Mutating an antibody Fv against a Salinimicrobium cupin protein

The target is a cupin domain-containing protein from Salinimicrobium: MLVKEIISELPTATKILVRKFEQEAGSHVLAIGLNKDVILKEHKSDIPARILVIKGAVTYIAGEKRTRLELFDEHIIPVGEYHAVQPHEDSIFLVIKK

The starting Fv, with VH and VL each numbered sequentially, is the first parent sequence: VH: QVQLQESGPGLVKPSETLSLTCTVSGFSMSDYDLHWVRQAPGKGLEWLGVIQGLTKTYYNTPFTSRLTISVDTSKNQFSLKLSSVTAADTAVYYCARDNPSGIQHWGQGTLVTVSS VL: EIVLTQSPDFQSVTPKEKVTITCRASQSVGHYLHWYQQKPDQSPKLLIKHYDALESGIPSRFSGSGSGTDFTLTINSLEAEDAATYYCQQDEDDLLTFGQGTKLEIK

In silico complex, binder last:
């Protein structure tokens, strides 16, 4: 139960929590958990991806743009765009890669 | 539009507390990391500390016993207090904001001299 | 504490020449290495973040390279206005550090 494992670890996590749903030819879906005090630090993706919030709320940060994502909101992650994800509470989102 | 401005006394006596305020505009302080950095005359940049999300502080190791960074959201200000100063604390003090990596926005700096 | 050591401390340079400044970290900082320019009596200015990403408005003669522990700032054709002190800075962890600086002067 990948997401349930993240939920159980989330209150005490000091680093990002990552679980993979698929492993052949690379991951297609990742589940990422962020404790409220843990940021997903700024980085970029080499392939197109989509973020989908399944618990809590986060802000997607790209340059000066900040996009608040509530529960079940989605956001496209363009190739090469530096971004960070700041949680507002203990949060879980999916990263769906193509 | 994003602006940071340091203010405070330019002269502080040894053993007293150096107190500076940074007034900000053009952004919400709760959304950014807010830093203090200093530079002694003719020397390099020295990071002092940060306040993240208005509450979480990290201080550079030499300053952990003397440094306090705090926020007053009603005034759009965050502040530096450095206790027990000596001549070695004479420097230009900068407040700054990162985004969220790399410090892109800096105040103009204010010189504080520690002298009798 | 992650110590950043720049080389050289000082360099006297001729316009139009290629200039290289290095920054070595005491442990890996991944890609969390940034470069700043500071002219006399001015605040630092972010030039490059994540070792190779030029900030908006920075001339293309500036470039960065490296990874992990060894990083380089390059100015391909030096202009007189590039006379300044250059700093590297890391934010891999919550305790930020700056390199000691490299001062460039025009001959």
């Amino acid at each position: 139960m990948l997401v349930k494992e993240i939920i159980s670890e989330l209150p005490t996590a000091t680093k990002i929590l990552v679980r993979k749903f698929e492993q052949e030819a690379g991951s297609h879906v990742l589940a990422i958990g962020l404790n409220k005090d843990v940021i997903l630090k700024e980085h970029k993706s080499d392939i197109p991806a989509r973020i989908l919030v399944i618990k809590g709320a986060v802000t997607y940060i790209a340059g000066e743009k900040r996009t608040r994502l509530e529960l079940f909101d989605e956001h496209i992650i363009p190739v090469g765009e530096y971004h960070a994800v700041q949680p507002h509470e203990d949060s879980i989102f999916l990263v769906i890669k193509k | 539009q994003v602006q940071l401005q340091e203010s405070g006394p330019g002269l502080v006596k040894p053993s007293e507390t150096l107190s500076l305020t940074c007034t900000v505009s053009g952004f919400s302080m709760s959304d950014y990391d807010l830093h203090w950095v200093r530079q002694a005359p003719g020397k390099g940049l020295e990071w002092l500390g940060v306040i993240q999300g208005l509450t979480k502080t990290y201080y550079n190791t030499p300053f952990t016993s003397r440094l306090t960074i705090s926020v007053d959201t009603s005034k759009n200000q965050f502040s530096l207090k450095l206790s027990s100063v000596t001549a070695a604390d004479t420097a230009v003090y900068y407040c700054a904001r990162d985004n969220p990596s790399g410090i892109q926005h800096w105040g103009q700096g204010t010189l504080v001299t520690v002298s009798s | 504490e992650i110590v950043l050591t720049q080389s050289p401390d000082f360099q006297s340079v001729t316009p139009k020449e290629k200039v290289t400044i290095t920054c070595r970290a005491s442990q890996s900082v991944g890609h969390y290495l940034h470069w700043y320019q500071q002219k006399p009596d001015q605040s630092p200015k972010l030039l490059i973040k994540h070792y190779d990403a030029l900030e908006s408005g920075i001339p293309s003669r500036f470039s960065g390279s490296g990874s992990g522990t060894d990083f380089t700032l390059t100015i391909n054709s030096l202009e007189a206005e590039d006379a300044a002190t250059y700093y590297c800075q890391q934010d891999e962890d919550d305790l930020l550090t700056f390199g000691q600086g490299t001062k460039l002067e025009i001959k």

All structures and changes in binding described here are computed predictions, not measurements.

The first variant mutates VH arginine 97 to leucine and VL alanine 53 to glycine, and it ranks far worse than the parent sequence. Arg97 forms a salt bridge with target Glu64, while Ala53 only grazes target Tyr82. Leucine cannot pair with a carboxylate, but the variant has no reliable modelled position to show whether that is the cause.

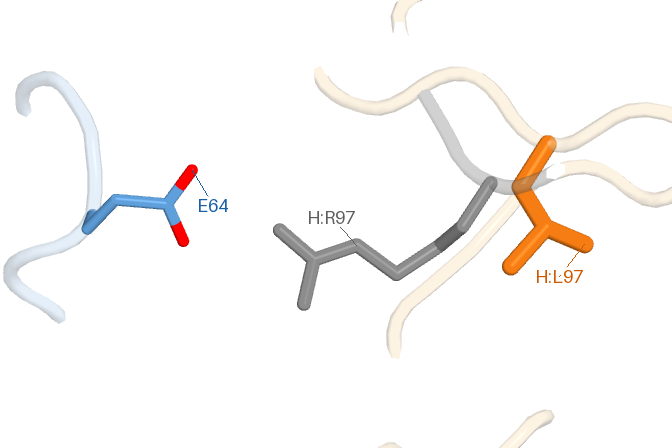
VH arginine 97 to leucine beside target Glu64, with the old side chain gray, the new one orange and the target blue. The close-ups each come from a single predicted structure, whose polar contacts are dashed; the discussion ignores those that don't recur across predictions.

With VL tyrosine 32 changed to histidine and VL aspartate 93 to tyrosine, predicted affinity is lower. His32 still lies against target Lys41 but loses tyrosine's hydrogen bond to the target Glu42 backbone, perhaps because it is shorter. Position 93 stays peripheral. Elsewhere, VH Asn99 switches its hydrogen bond from target Glu64 to Arg66.

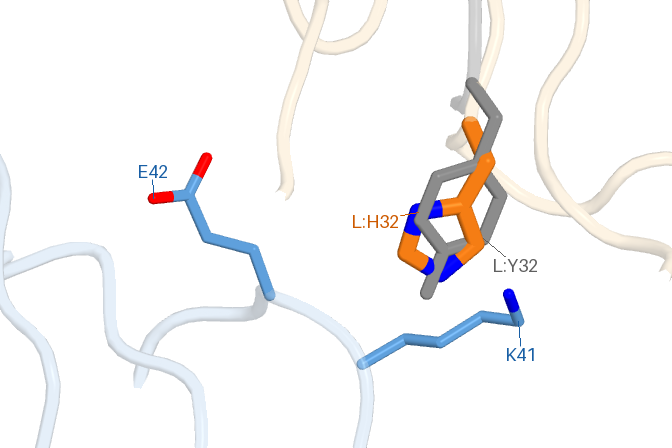
VL tyrosine 32 to histidine, with target Lys41 and Glu42.

Mutating VH asparagine 99 to tyrosine and VL tyrosine 32 to aspartate makes the modelled interface deteriorate sharply. The new contacts are uncertain. A large ring may not fit where Asn99 bonds to target Glu64, and aspartate would bring negative charge near target Glu42.

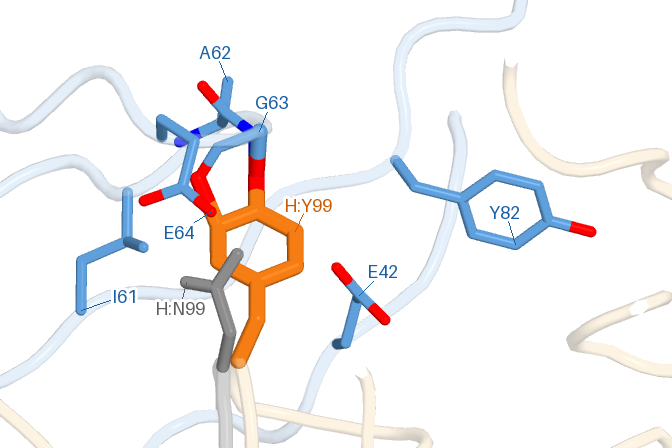
VH asparagine 99 to tyrosine, with target Glu42, Ile61, Glu64 and Tyr82.

VH leucine 34 to phenylalanine, paired with VH proline 100 to tyrosine, ranks far worse. In the parent sequence, Leu34 has no lasting contact with the target, whereas Pro100 rests against target Glu42 and Ile61. The variant cannot be placed reliably, so contacts do not explain the loss.

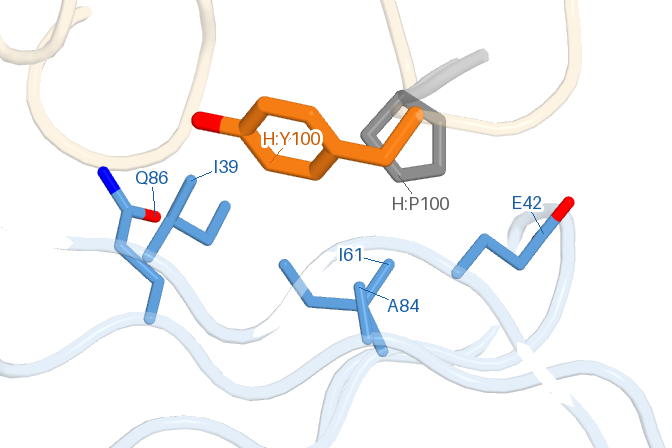
VH proline 100 to tyrosine, with target Ile39, Glu42, Ile61, Ala84 and Gln86.

When VL tyrosine 32 goes to phenylalanine and VL lysine 49 to alanine, predicted affinity is much lower. Both mutations remove a group that engages target Glu42: the tyrosine hydroxyl at its backbone, and the framework lysine's positive charge at its carboxylate. That combined loss may be why the Fv finds no convincing orientation.

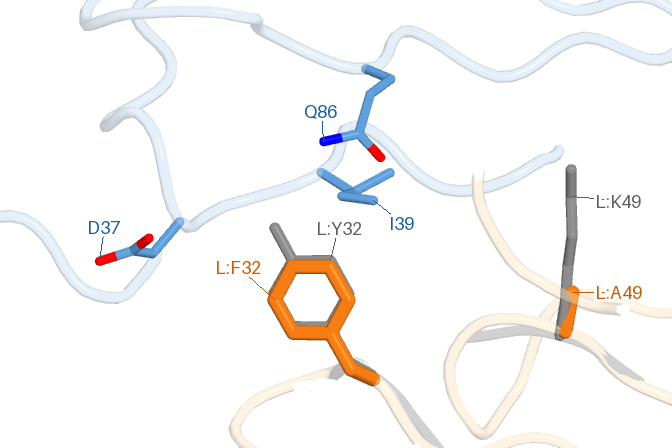
VL tyrosine 32 to phenylalanine and lysine 49 to alanine, with the old binder overlaid on the new pose near target Ile39, Asp37 and Gln86.

The next variant, VH tyrosine 32 to aspartate with VH proline 100 to histidine, ranks worse. Asp32 replaces tyrosine's packing and hydrogen bond to target Arg66 with a salt bridge, and His100 reaches target Ile39, Ile61 and Ala84. However, VH Asp31 loses its backbone bond to Arg66, VL Lys49 loses its salt bridge, and VH Arg97 sits near the like-charged Arg66. These costs seem to outweigh the gains.

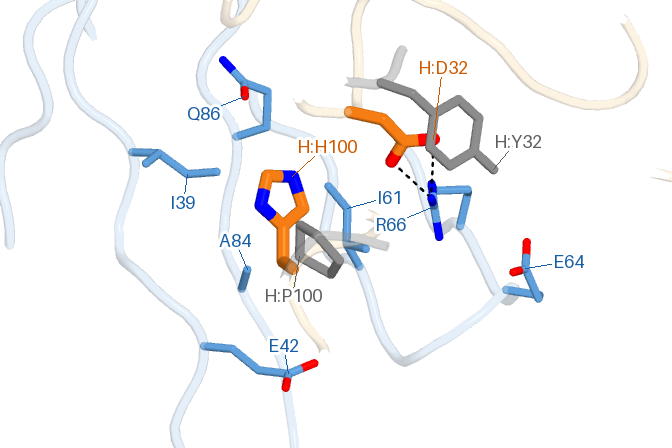
VH proline 100 to histidine and tyrosine 32 to aspartate, with target Ile39, Ile61, Arg66 and Ala84.

VH glutamine 104 to arginine and VL histidine 50 to phenylalanine together lower predicted affinity. Arg104 gains a salt bridge with target Glu64. Phe50 keeps histidine's packing against target Glu42 and Tyr82 but cannot hydrogen-bond to Glu42. That loss may matter, although VH Ser101 and VL His31 form new bonds to the same glutamate.

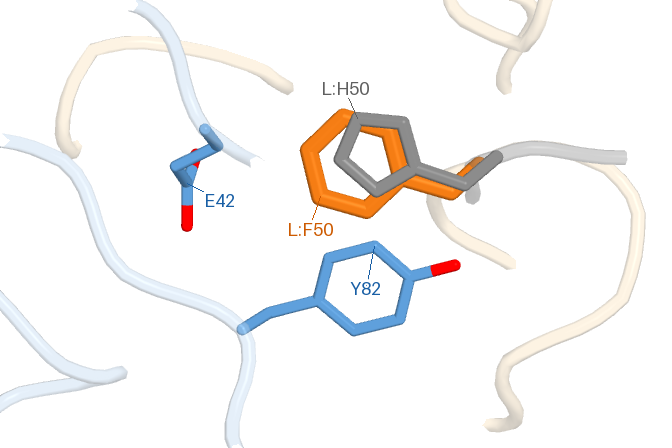
VL histidine 50 to phenylalanine, with target Glu42 and Tyr82.

Changing VH arginine 97 to glutamine and VL tyrosine 32 to arginine gives a variant that ranks far worse. Its geometry is unresolved, but glutamine lacks the charge that pairs with target Glu64, and Arg32 could repel target Lys41.

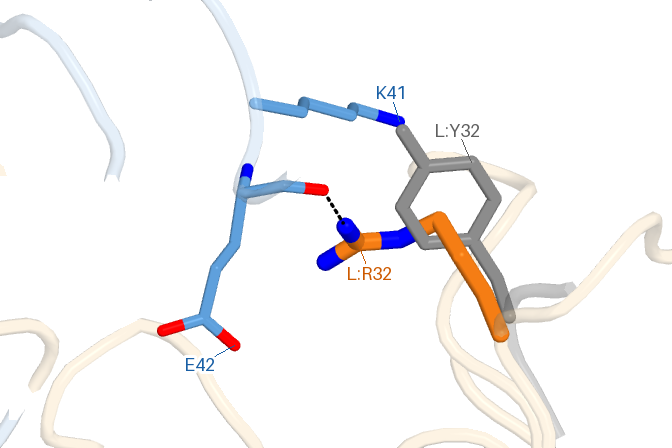
VL tyrosine 32 to arginine, with target Lys41 and Glu42.

VH leucine 54 to glycine with VH threonine 55 to lysine leaves predicted affinity about the same. Neither CDR-H2 position holds a steady contact with the target before or after, which probably explains the tolerance. The starting design remains the parent sequence.

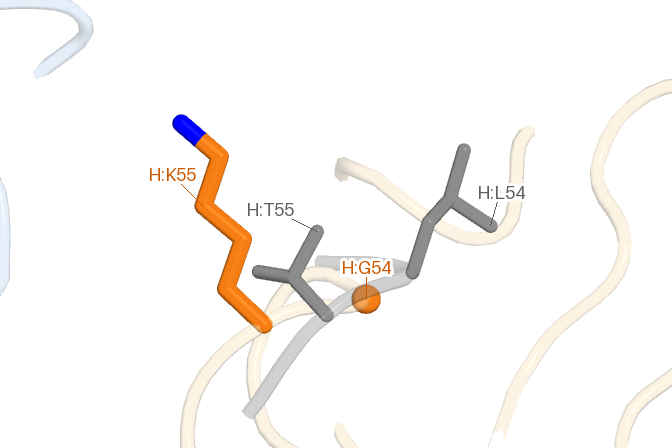
VH leucine 54 to glycine and threonine 55 to lysine, with no target residue close enough to draw.

After VL histidine 31 is mutated to isoleucine and VL histidine 50 to leucine, the modelled interface deteriorates badly. His31 only brushes target Glu42 and His43, while His50 hydrogen-bonds to Glu42. No dependable complex emerges, but aliphatic side chains would offer that carboxylate no polar partner.

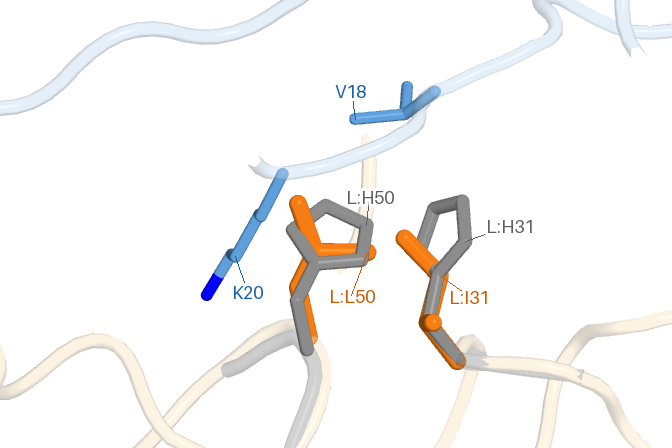
VL histidine 50 to leucine and histidine 31 to isoleucine, with the old binder overlaid on the new pose near target Val18 and Lys20.

A variant combining VH asparagine 99 to phenylalanine with VL tyrosine 32 to arginine ranks far worse. Its contacts cannot be trusted. Phenylalanine has no way to reproduce asparagine's hydrogen bond to target Glu64, and arginine may again conflict with target Lys41.

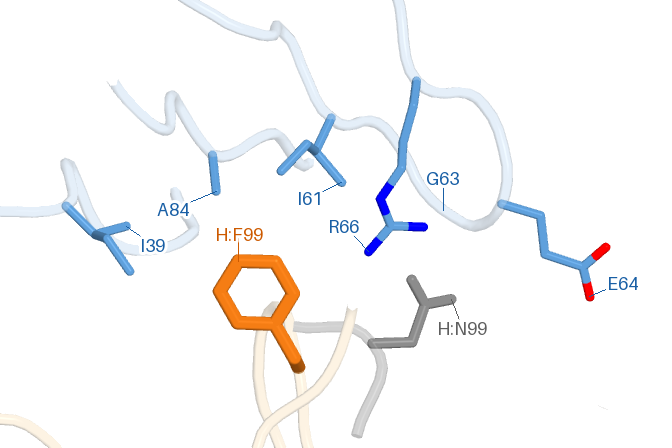
VH asparagine 99 to phenylalanine, with target Ile61, Gly63, Glu64 and Arg66.

For VH serine 101 to arginine plus VL histidine 50 to tyrosine, predicted affinity is far lower. Both original residues sit against target Glu42. Larger replacements might crowd it despite arginine's complementary charge, though the model is too uncertain to show this.

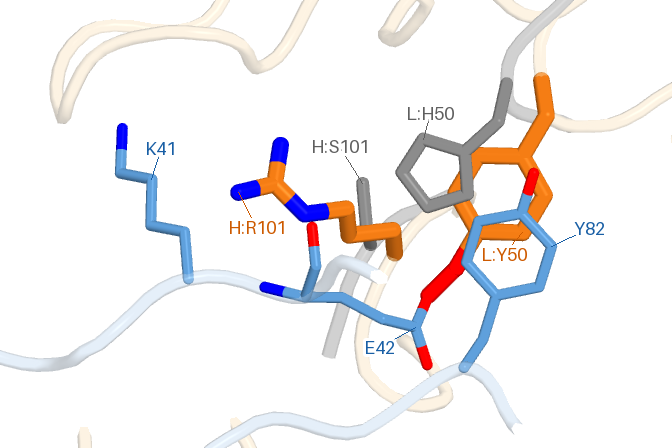
VL histidine 50 to tyrosine and VH serine 101 to arginine, with target Lys41, Glu42 and Tyr82.

VH tyrosine 32 to phenylalanine with VL aspartate 93 to glutamate ranks about level with the parent sequence, which is kept. Phe32 loses the hydrogen bond to target Arg66 but still lies against it, suggesting that the ring matters more than the hydroxyl. Glu93, like aspartate, hardly reaches target Lys41.

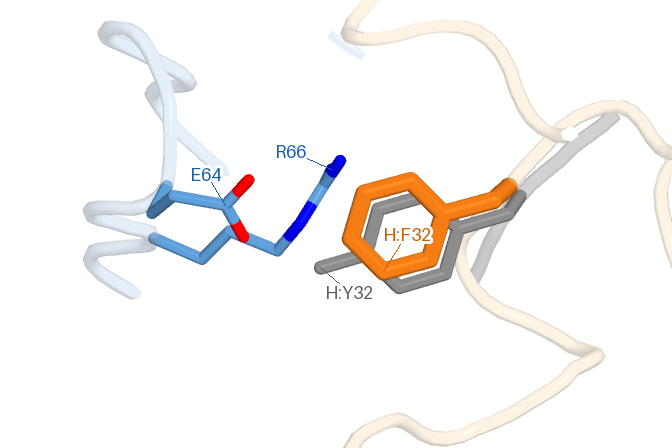
VH tyrosine 32 to phenylalanine, with target Glu64 and Arg66.

With VH tyrosine 32 mutated to glutamine and VL histidine 50 to arginine, the modelled interface deteriorates greatly. Flexible chains replace the rings that meet target Arg66 and Tyr82, respectively. Lost ring packing is a plausible cause, but there is no clear binding mode to confirm it.

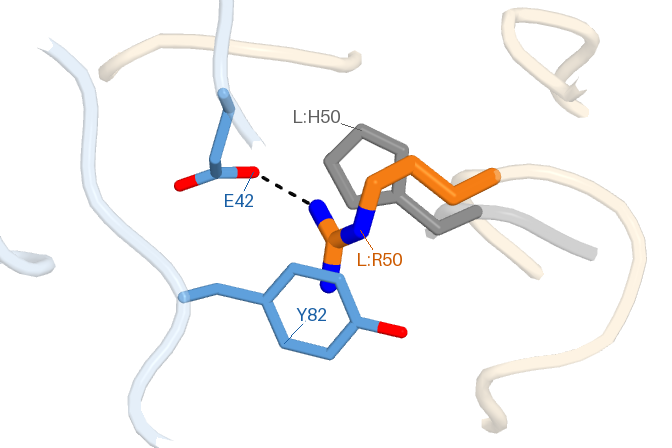
VL histidine 50 to arginine, with target Glu42 and Tyr82.

VH glutamine 52 to arginine, together with VH leucine 54 to asparagine, ranks better. Gln52 makes no stable contact, but the longer Arg52 hydrogen-bonds to the backbone of target Asp37 and leans on target Ile39. Asn54 stays out of steady contact, so Arg52 is the likelier contributor, though it is not tested alone.

Nearby, VH Lys56 now meets target Asp37, and VH Pro100 meets target Ala84. Target Glu64 loses both its salt bridge with VH Arg97 and its bond to VH Asn99, which turns to target Arg66. Both mutations enter the parent sequence.

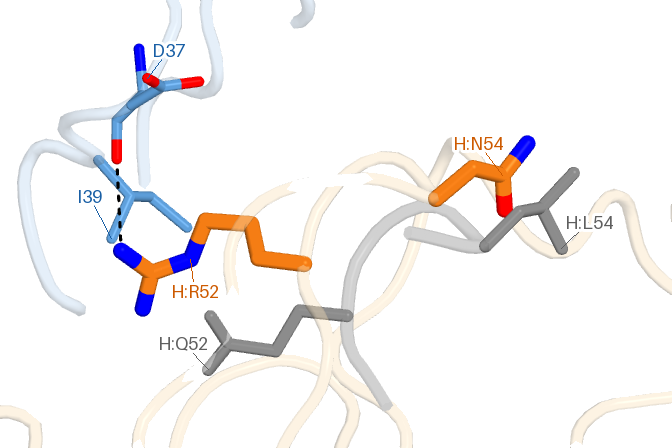
VH glutamine 52 to arginine and leucine 54 to asparagine, with target Asp37 and Ile39.

On this new parent sequence, VH lysine 56 to isoleucine and VH proline 100 to phenylalanine give much higher predicted affinity. Ile56 rests against target Asp37 as lysine does. Phe100 keeps proline's contacts with target Ile39, Ile61 and Ala84, extends to Gln86, and forms a backbone-to-backbone hydrogen bond with target Glu42. Its nonpolar ring probably suits this largely hydrophobic patch, and replacing proline also frees a backbone NH.

VH Ser30 gains a backbone bond to target Gln86, while at target Arg66, VH Asp31 regains its packing and VH Tyr32 loses its hydrogen bond. The two mutations' effects cannot be separated, and both are carried forward.

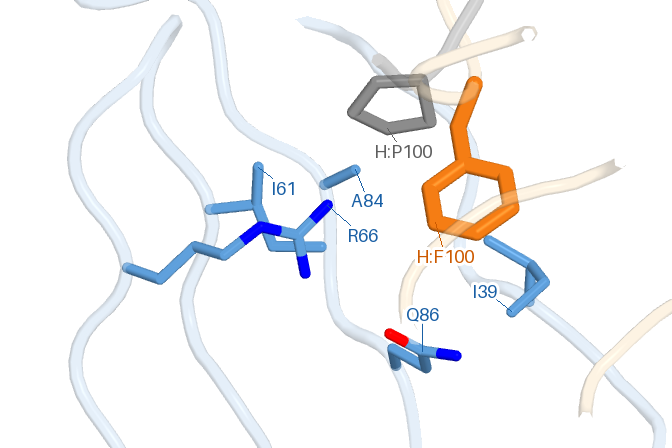
VH proline 100 to phenylalanine, with target Ile39, Ile61, Arg66, Ala84 and Gln86.

Mutating VH tyrosine 32 to glutamate and VH phenylalanine 100 to arginine yields a variant that ranks far worse than the updated parent sequence. It has no well-defined position on the target. Glutamate gives up the ring against target Arg66, and arginine would bring charge to the hydrophobic patch, probably a poor match.

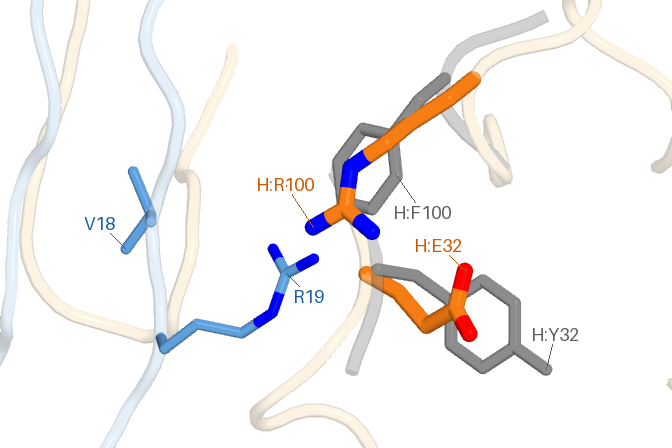
VH phenylalanine 100 to arginine and tyrosine 32 to glutamate, with the old binder overlaid on the new pose near target Val18 and Arg19.

The best design carries VH Arg52, Asn54, Ile56 and Phe100 with an unchanged VL. It ranks far better than the start, and its interface is confidently predicted. Its sequence is: VH: QVQLQESGPGLVKPSETLSLTCTVSGFSMSDYDLHWVRQAPGKGLEWLGVIRGNTITYYNTPFTSRLTISVDTSKNQFSLKLSSVTAADTAVYYCARDNFSGIQHWGQGTLVTVSS VL: EIVLTQSPDFQSVTPKEKVTITCRASQSVGHYLHWYQQKPDQSPKLLIKHYDALESGIPSRFSGSGSGTDFTLTINSLEAEDAATYYCQQDEDDLLTFGQGTKLEIK

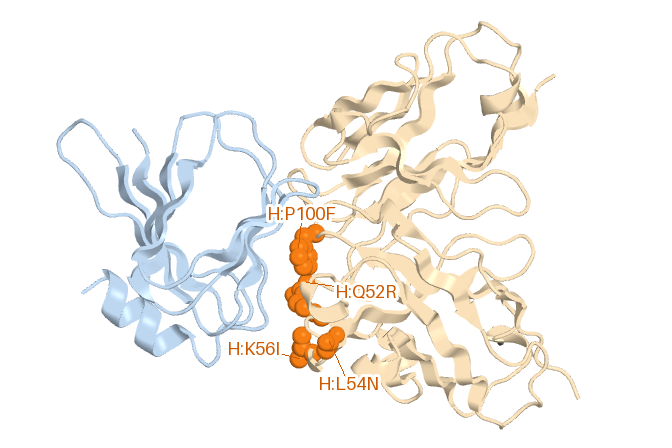
The final complex, with the target pale blue, the binder pale orange and the mutated side chains as orange spheres.

Against this target, the predictions favor a nonpolar ring at VH 100, covering target Ile39, Ile61 and Ala84. Phenylalanine fits, whereas tyrosine, histidine and arginine appear only in variants that rank worse, with different partner mutations and, for the first two, a different parent sequence. Beside that patch, they favor a long hydrogen-bond donor at VH 52 and a packing side chain such as isoleucine at VH 56, both reaching target Asp37. Target Arg66 appears best served by an aromatic ring at VH 32 and a small polar residue at VH 99.

On VL, the predictions favor keeping Tyr32 against target Lys41, the positive Lys49 and hydrogen-bonding His50 at target Glu42, and the acidic CDR-L3 around Lys41. They argue against removing the polar partners of Glu42, placing bulky rings at VH 99, or trading interface rings for charges. VH Arg97 is also safer kept, although its salt bridge is absent from the best design. Because every variant pairs two mutations, each of these preferences remains an inference.